User: The target is a DUF4326 domain-containing protein: MKPDITVVNKHHKAVGEYIGRGSPLGNPIPINNEIGDTRTVVIAKYKVWLDQKIADEDPVVCNELNRLAHIVMQDKPLRLVCYCKPQACHGDVIRAVLLKALKDLK

The starting nanobody, numbered sequentially, is: QVQLQESGGGLVQAGGSLRLSCAASGSIEGMYALGWYRQAPGKQRELVAVIIVRRIDYADSVKGRFTISRDNAKNTVYLQMDSLRPEDTAVYYCNAEELFRKKGGYWGQGTQVTVSS

A model of the two together, with the target as the first chain:
């Protein structure tokens, strides 16, 4: 009944669902880490992108989100695997979207 | 994309039973919601029974008489209808919804249930 979704770093023996570059939910937005783009800005840009893909019912993004949600619906822990933790990352946005969508499971 | 096809409708006397089946062209295991709706002539489509993940709800008018169930291995949803009444006469529709991309959902074409007195 309580969703168990965590974002974990691949370098920490992470077993789970990869969400980094090259995956359907990987951050597609060009980022200049060295100049001008803070972590907060990068995450905010990703959130806008993800929200738009959901609103457009984009099949690639929505199918992957449904696949991830299915894991949680089976009462299994969902580990979203990336390379950015413990720092905040786009995985936190995905986690929040899934938790919001699944809160009506009662 | 999932296609749904209902079967099992027909003509039955009041007090009788029918079992409706809804065969899916793909997996139903990952669906957020699976349900049965019905529409009588001149009326709006109404919810009859729904499975939302693991919770089952029924319209008050059918509680105790109808039972929804699923068989994930067969990709099939069932509606067992007992103690049928003439007011249960309607076209019955199967519905499936994913958590994302919910707009419209997947609907079958319907199966007619006619209950005579």
């Amino acid at each position: 009944m309580k969703p168990d979704i965590t974002v974990v770093n691949k370098h920490h023996k992470a077993v789970g669902e990869y969400i980094g570059r090259g995956s359907p939910l990987g951050n597609p937005i060009p980022i200049n880490n060295e100049i001008g783009d803070t972590r907060t800005v990068v995450i905010a840009k990703y959130k806008v992108w993800l929200d738009q893909k959901i609103a457009d019912e984009d099949p690639v993004v929505c199918n992957e989100l449904n696949r991830l949600a299915h894991i949680v619906m089976q009462d299994k822990p969902l580990r979203l695997v990336c390379y950015c933790k413990p720092q905040a990352c786009h995985g936190d946005v995905i986690r929040a979207v899934l938790l919001k969508a699944l809160k009506d499971l009662k | 994309q999932v296609q749904l096809q209902e079967s099992g409708g027909g003509l039955v006397q009041a007090g009788g039973s029918l079992r409706l089946s809804c065969a899916a062209s793909g997996s139903i295991e990952g669906m957020y919601a699976l349900g049965w709706y019905r529409q009588a002539p001149g009326k709006q489509r109404e919810l009859v029974a729904v499975i939302i993940v693991r919770r089952i709800d029924y319209a008050d008018s059918v509680k105790g008489r109808f039972t929804i169930s699923r068989d994930n291995a067969k990709n099939t949803v069932y509606l067992q209808m007992d103690s049928l009444r003439p007011e249960d006469t309607a076209v019955y529709y199967c519905n499936a919804e994913e958590l994302f991309r919910k707009k419209g959902g997947y609907w079958g074409q319907g199966t007619q249930v006619t209950v005579s007195s």

Reply: All structures and binding outcomes here are computed, not measured.

User: Binder Tyr32 touches target Met73 and Leu105, while Phe100 nestles among target Leu65, Val97, Leu98 and Ala101. Is Y32R+F100Y a tighter or looser binder?

Reply: Looser, by prediction, with no reliable pose. Both substitutions add polarity at hydrophobic contacts, which may be the cost.

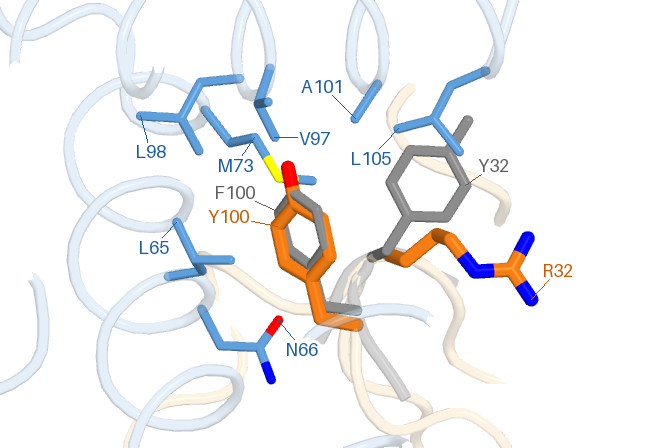
F100Y and Y32R (old side chains gray, new orange) near target Leu65, Met73 and Leu98 (blue). Dashes in these pictures mark polar contacts in a single prediction; the description keeps to bonds found in a majority of the models.

User: Binder Val53 touches target Met73, Arg54 salt-bridges target Asp75, and Lys103 meets target Glu57. Should V53I+R54G+K103F keep, gain or lose binding?

Reply: It is expected to lose binding, and its placement is uncertain. Removing two positive charges beside acidic residues plausibly hurts.

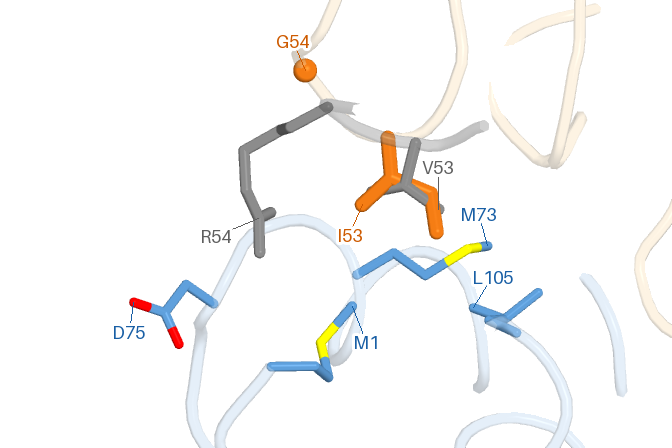
V53I and R54G near target Met73 and Asp75.

User: Binder Glu29 hydrogen-bonds target Gln74, Leu99 touches target Ala101, and Arg101 hydrogen-bonds target Asn63. Does E29L+L99W+R101H enhance binding?

Reply: No, it reduces predicted binding, and no dependable complex emerges. Tryptophan may be too bulky, or histidine too short.

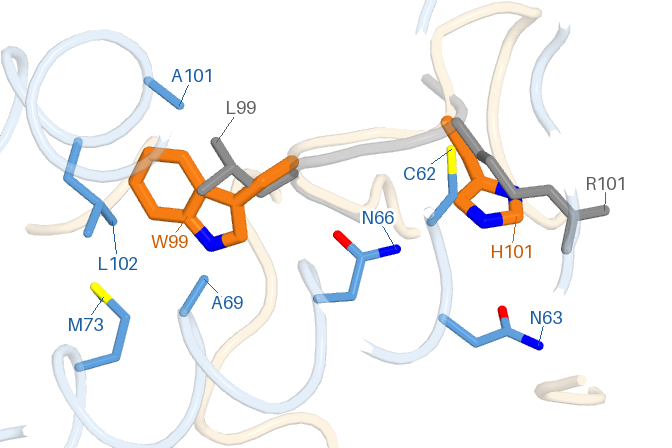
L99W and R101H near target Asn63, Asn66 and Ala101.

User: Binder Arg55 bonds to target Lys106's backbone, with Val53 against target Met73 and Lys103 against target Glu57. True or false: V53I+R55S+K103F would outperform the working design.

Reply: False, it is predicted to underperform, without a clear pose. V53I and K103F recur in a weaker variant, but neither is tested alone.

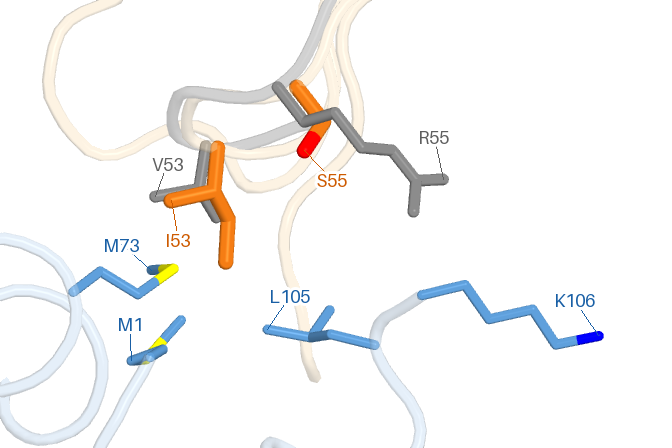
V53I and R55S near target Met73 and Lys106.

User: Binder Tyr32 lies against target Met73 and Leu105, and Leu99 against target Ala101 and Leu102. Does Y32L+L99I impair binding?

Reply: Yes, modelled binding is impaired and the pose is unresolved. Both replacements are hydrophobic, so shape probably matters too.

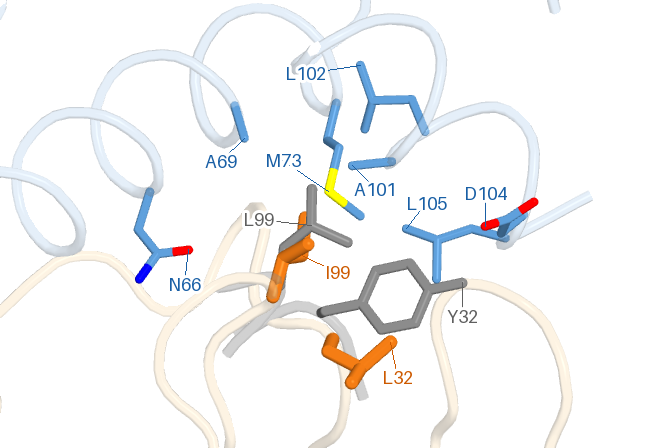
L99I and Y32L near target Met73, Leu102 and Leu105.

User: Binder Tyr32 contacts target Met73, Arg55 target Lys106, and Arg101 target Glu57 and Asn63. Is Y32T+R55Y+R101F tighter or looser?

Reply: Predicted looser, with no trustworthy placement. Phenylalanine cannot supply arginine's charge or hydrogen bond, though any of the three could be responsible.

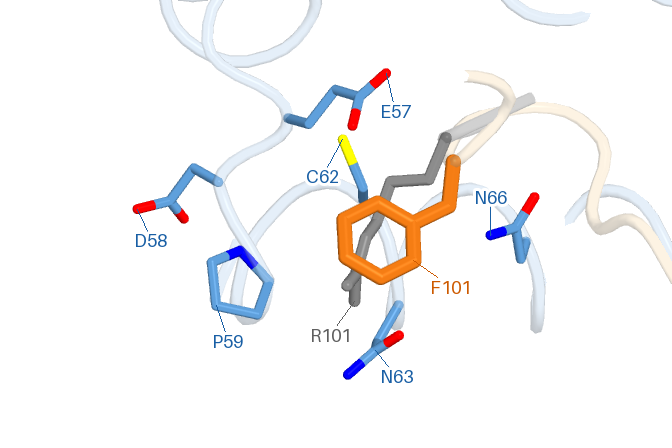
R101F near target Glu57, Cys62 and Asn63.

User: Binder Gly30 grazes target His70, Val53 touches target Met73, and Phe100 fills the hydrophobic pocket. Should G30N+V53W+F100S keep, gain or lose binding?

Reply: It is predicted to roughly keep it, but in a different pose. Binder Trp53 meets target Val48, while Asn30 and Ser100 make no lasting contact. The tie therefore doesn't show that serine suits the pocket, and the working design stays.

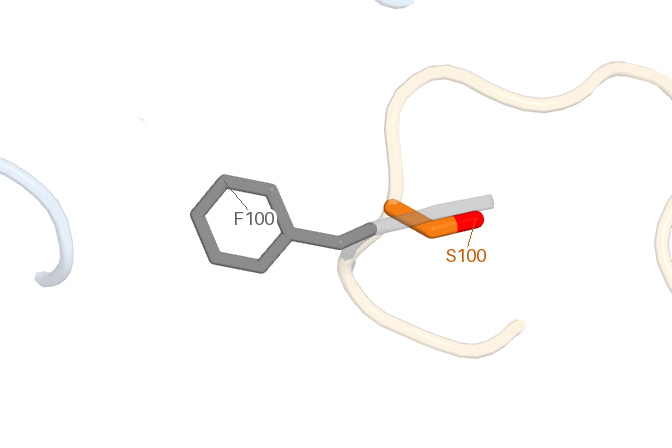
F100S, with the old binder laid onto the new pose and no target residue close enough to draw.

User: Binder Arg54 pairs with target Asp75, and Arg101 bonds to target Asn63. Does R54F+R101N enhance binding?

Reply: No, computed binding falls and the pose is unreliable. Losing positive charge near target Asp75 and Glu57 may explain it.

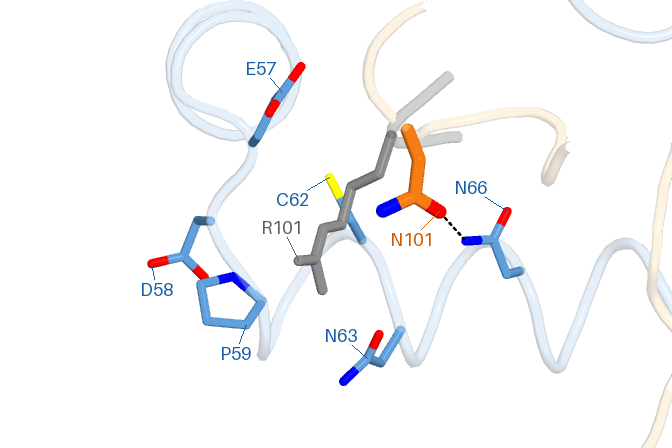
R101N near target Glu57 and Asn63.

User: Binder Glu29 bonds to target Gln74, Glu98 brushes target Asn66, and Arg101 lies along target Glu57. True or false: E29K+E98D+R101Y would outperform the working design.

Reply: False, it is expected to underperform, with no settled pose. Losing binder Arg101 is again a suspect, as is the charge reversal at 29.

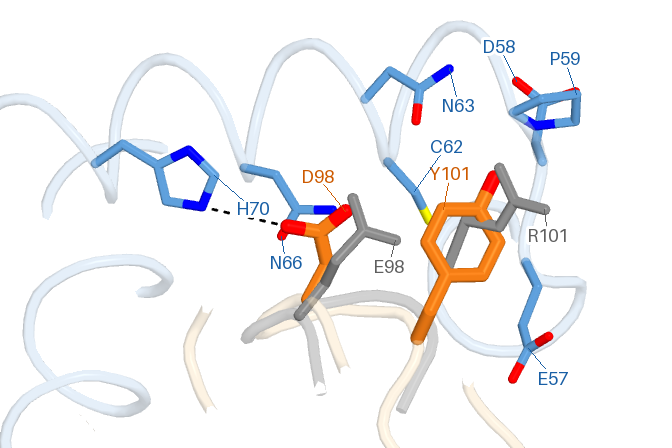
R101Y and E98D near target Asn63, Asn66 and His70.

User: Binder Gly30, Glu98 and Lys102 only skim target His70, Asn66 and Glu57, respectively. Does G30Y+E98D+K102P impair binding?

Reply: No, it improves predicted binding and becomes the working design. Binder Tyr30 rests on target His70, and Asp98 hydrogen-bonds that histidine and touches target Asn66. Binder Glu29 loses its contacts, but Arg101 and Lys103 gain hydrogen bonds to target Glu57. The ring probably fills empty space, while proline may stiffen CDR3.

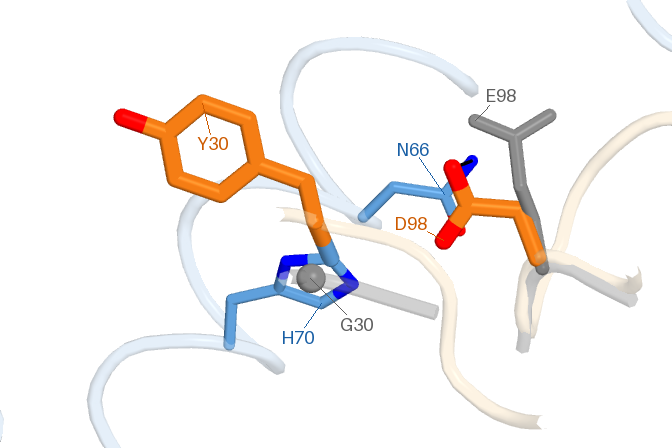
G30Y and E98D near target Asn66 and His70.

User: Binder Ala33 and Glu97 make no persistent target contact. Is A33N+E97R tighter or looser than the working design?

Reply: Tighter in the prediction, so both carry forward. Neither new residue holds the target, though binder Tyr30 now also reaches target Asn66 and Arg67, and Asp98 and Arg101 lose some hydrogen bonds. The contacts don't clearly explain the gain, which may be indirect.

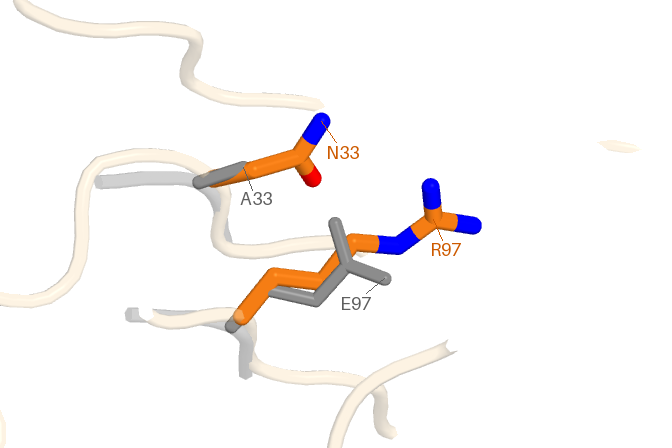
A33N and E97R, with no target residue close enough to draw.

User: Binder Tyr30 covers target Asn66, Arg67 and His70, Tyr32 touches target Met73, and Phe100 occupies the pocket. Should Y30F+Y32H+F100L keep, gain or lose binding?

Reply: It is expected to lose a great deal. Binder Phe30 and His32 retain their predecessors' contacts, but Leu100 loses target Ile54, Cys62, Val97 and Leu98. An underfilled pocket is the likeliest reason.

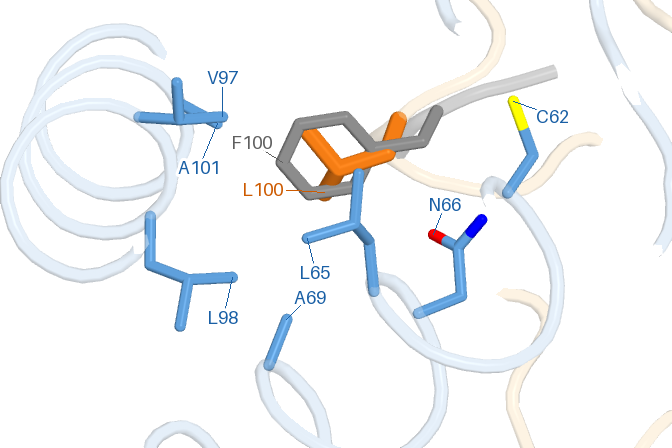
F100L near target Leu65, Val97, Leu98 and Ala101.

User: Binder Tyr30 sits on target His70, Arg54 pairs with target Asp75, and Phe100 contacts target Leu65 and Leu98. Does Y30P+R54Y+F100Q enhance binding?

Reply: No, it sharply reduces predicted binding, leaving no credible pose. Two contacting rings and a salt bridge go together, so the blame cannot be divided.

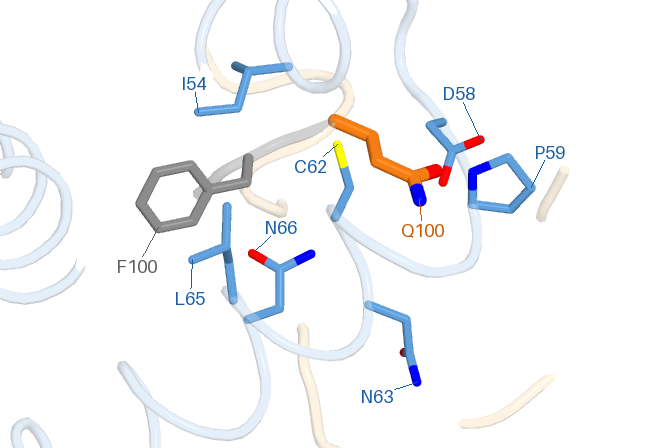
F100Q, laid onto the earlier design's pose, near target Cys62, Leu65 and Asn66.

User: Binder Arg54 engages target Gln74 and Asp75, Lys103 grazes target Glu57, and Gly105 has no steady partner. True or false: R54K+K103R+G105D would outperform the working design.

Reply: True, by prediction, and it becomes the working design. Binder Lys54 keeps the salt bridge to target Asp75, Arg103 forms one with target Glu57, and Asp105 makes no stable contact. The added charge pair plausibly helps, although no substitution is isolated.

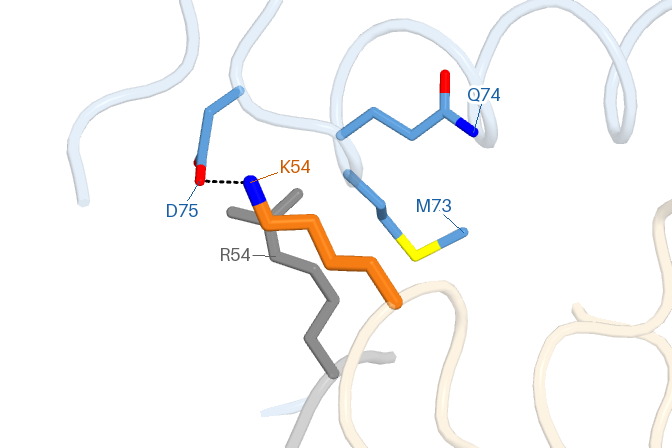
R54K near target Gln74 and Asp75.

User: Binder Tyr32 touches target Met73, Leu99's backbone bonds to target Asn66, and Phe100 reaches target Val97 and Leu98. Does Y32H+L99I+F100L impair binding?

Reply: Yes, severely in the model. Binder His32 keeps its contacts, but Ile99 loses the backbone bond, and Leu100 again falls short of target Val97 and Leu98. Leucine seems too small here, though Y32H accompanies it both times.

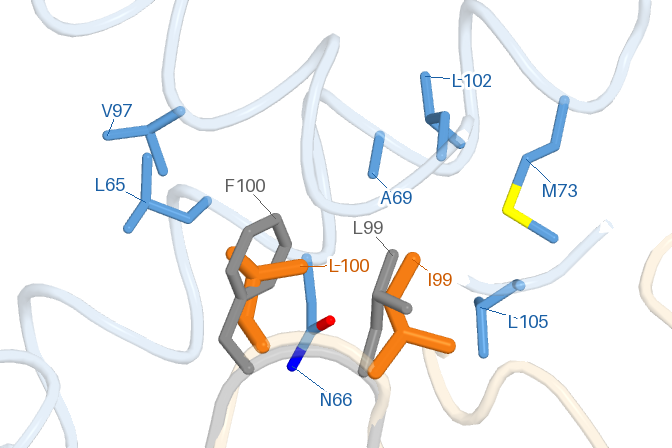
F100L and L99I near target Leu65, Asn66 and Val97.

User: Binder Glu29 brushes target His70, Val53 contacts target His70 and Met73, and Arg101 bonds to target Asn63. Is E29T+V53S+R101I tighter or looser?

Reply: Much looser, by prediction, with no convincing pose. Serine offers less hydrophobic surface, and isoleucine cannot replace arginine's hydrogen bond, so both may contribute.

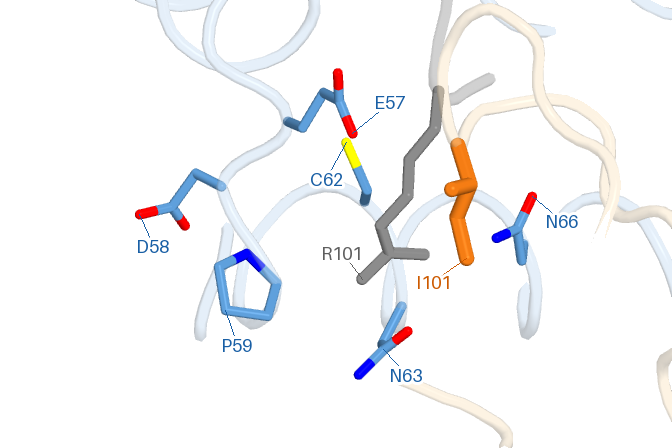
R101I near target Glu57, Cys62 and Asn63.

User: Binder Tyr30 lies across target Asn66, Arg67 and His70, Leu99 touches target Ala101 and Leu105, and Phe100 fills the pocket. Should Y30R+L99V+F100Y keep, gain or lose binding?

Reply: It is expected to lose heavily, and the pose shifts. Binder Tyr100 stays in the pocket and bonds to target Val97's backbone, while Val99 touches target Ala69, Met73 and Leu105. However, binder Arg30 trades the ring's packing for a backbone bond to target His70, and Arg101 leaves target Glu57 and Cys62. Those losses may outweigh the new bonds.

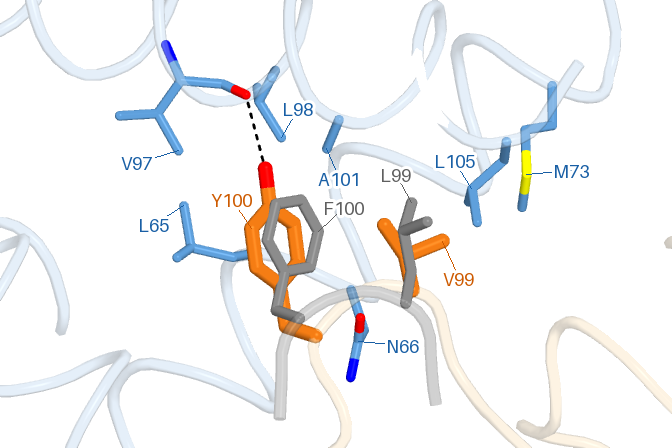
F100Y and L99V near target Asn66, Val97 and Leu105.

User: Which design is best overall?

Reply: The one carrying G30Y+A33N+R54K+E97R+E98D+K102P+K103R+G105D, predicted to bind far better than the start: QVQLQESGGGLVQAGGSLRLSCAASGSIEYMYNLGWYRQAPGKQRELVAVIIVKRIDYADSVKGRFTISRDNAKNTVYLQMDSLRPEDTAVYYCNARDLFRPRGDYWGQGTQVTVSS

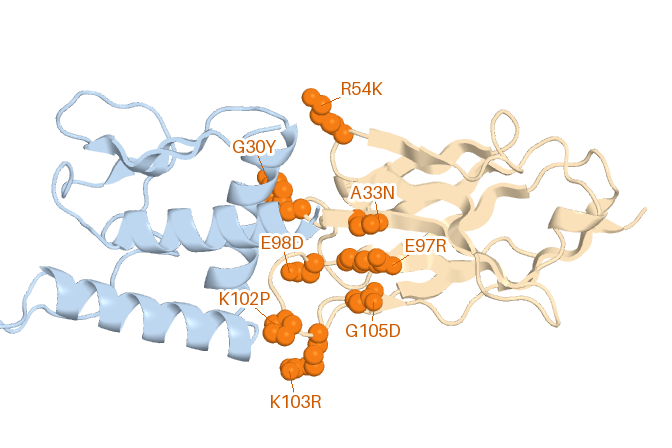
The final complex, with the target pale blue, the binder pale orange and substituted side chains as orange spheres.

User: What does this target want from a binder?

Reply: The predictions favor hydrophobic packing on its helices, flanked by positive charges. Binder Phe100 fills the pocket around target Leu65, Val97, Leu98 and Ala101. Binder Leu99, Tyr32 and Val53 cover the neighboring target Met73 and Leu105 patch, and an aromatic ring at 30 covers target His70. Binder Asp98 and the Leu99 backbone hydrogen-bond target Asn66. At the edges, binder Lys54 pairs with target Asp75, Arg103 pairs with target Glu57, and Arg101 bonds to target Asn63.

The predictions argue against smaller or more polar residues at binder position 100 in this pose, replacing Tyr32, Leu99 or Arg101, and removing the positive charge at 54 or 103. Since substitutions always come in groups, each single-position preference remains an inference.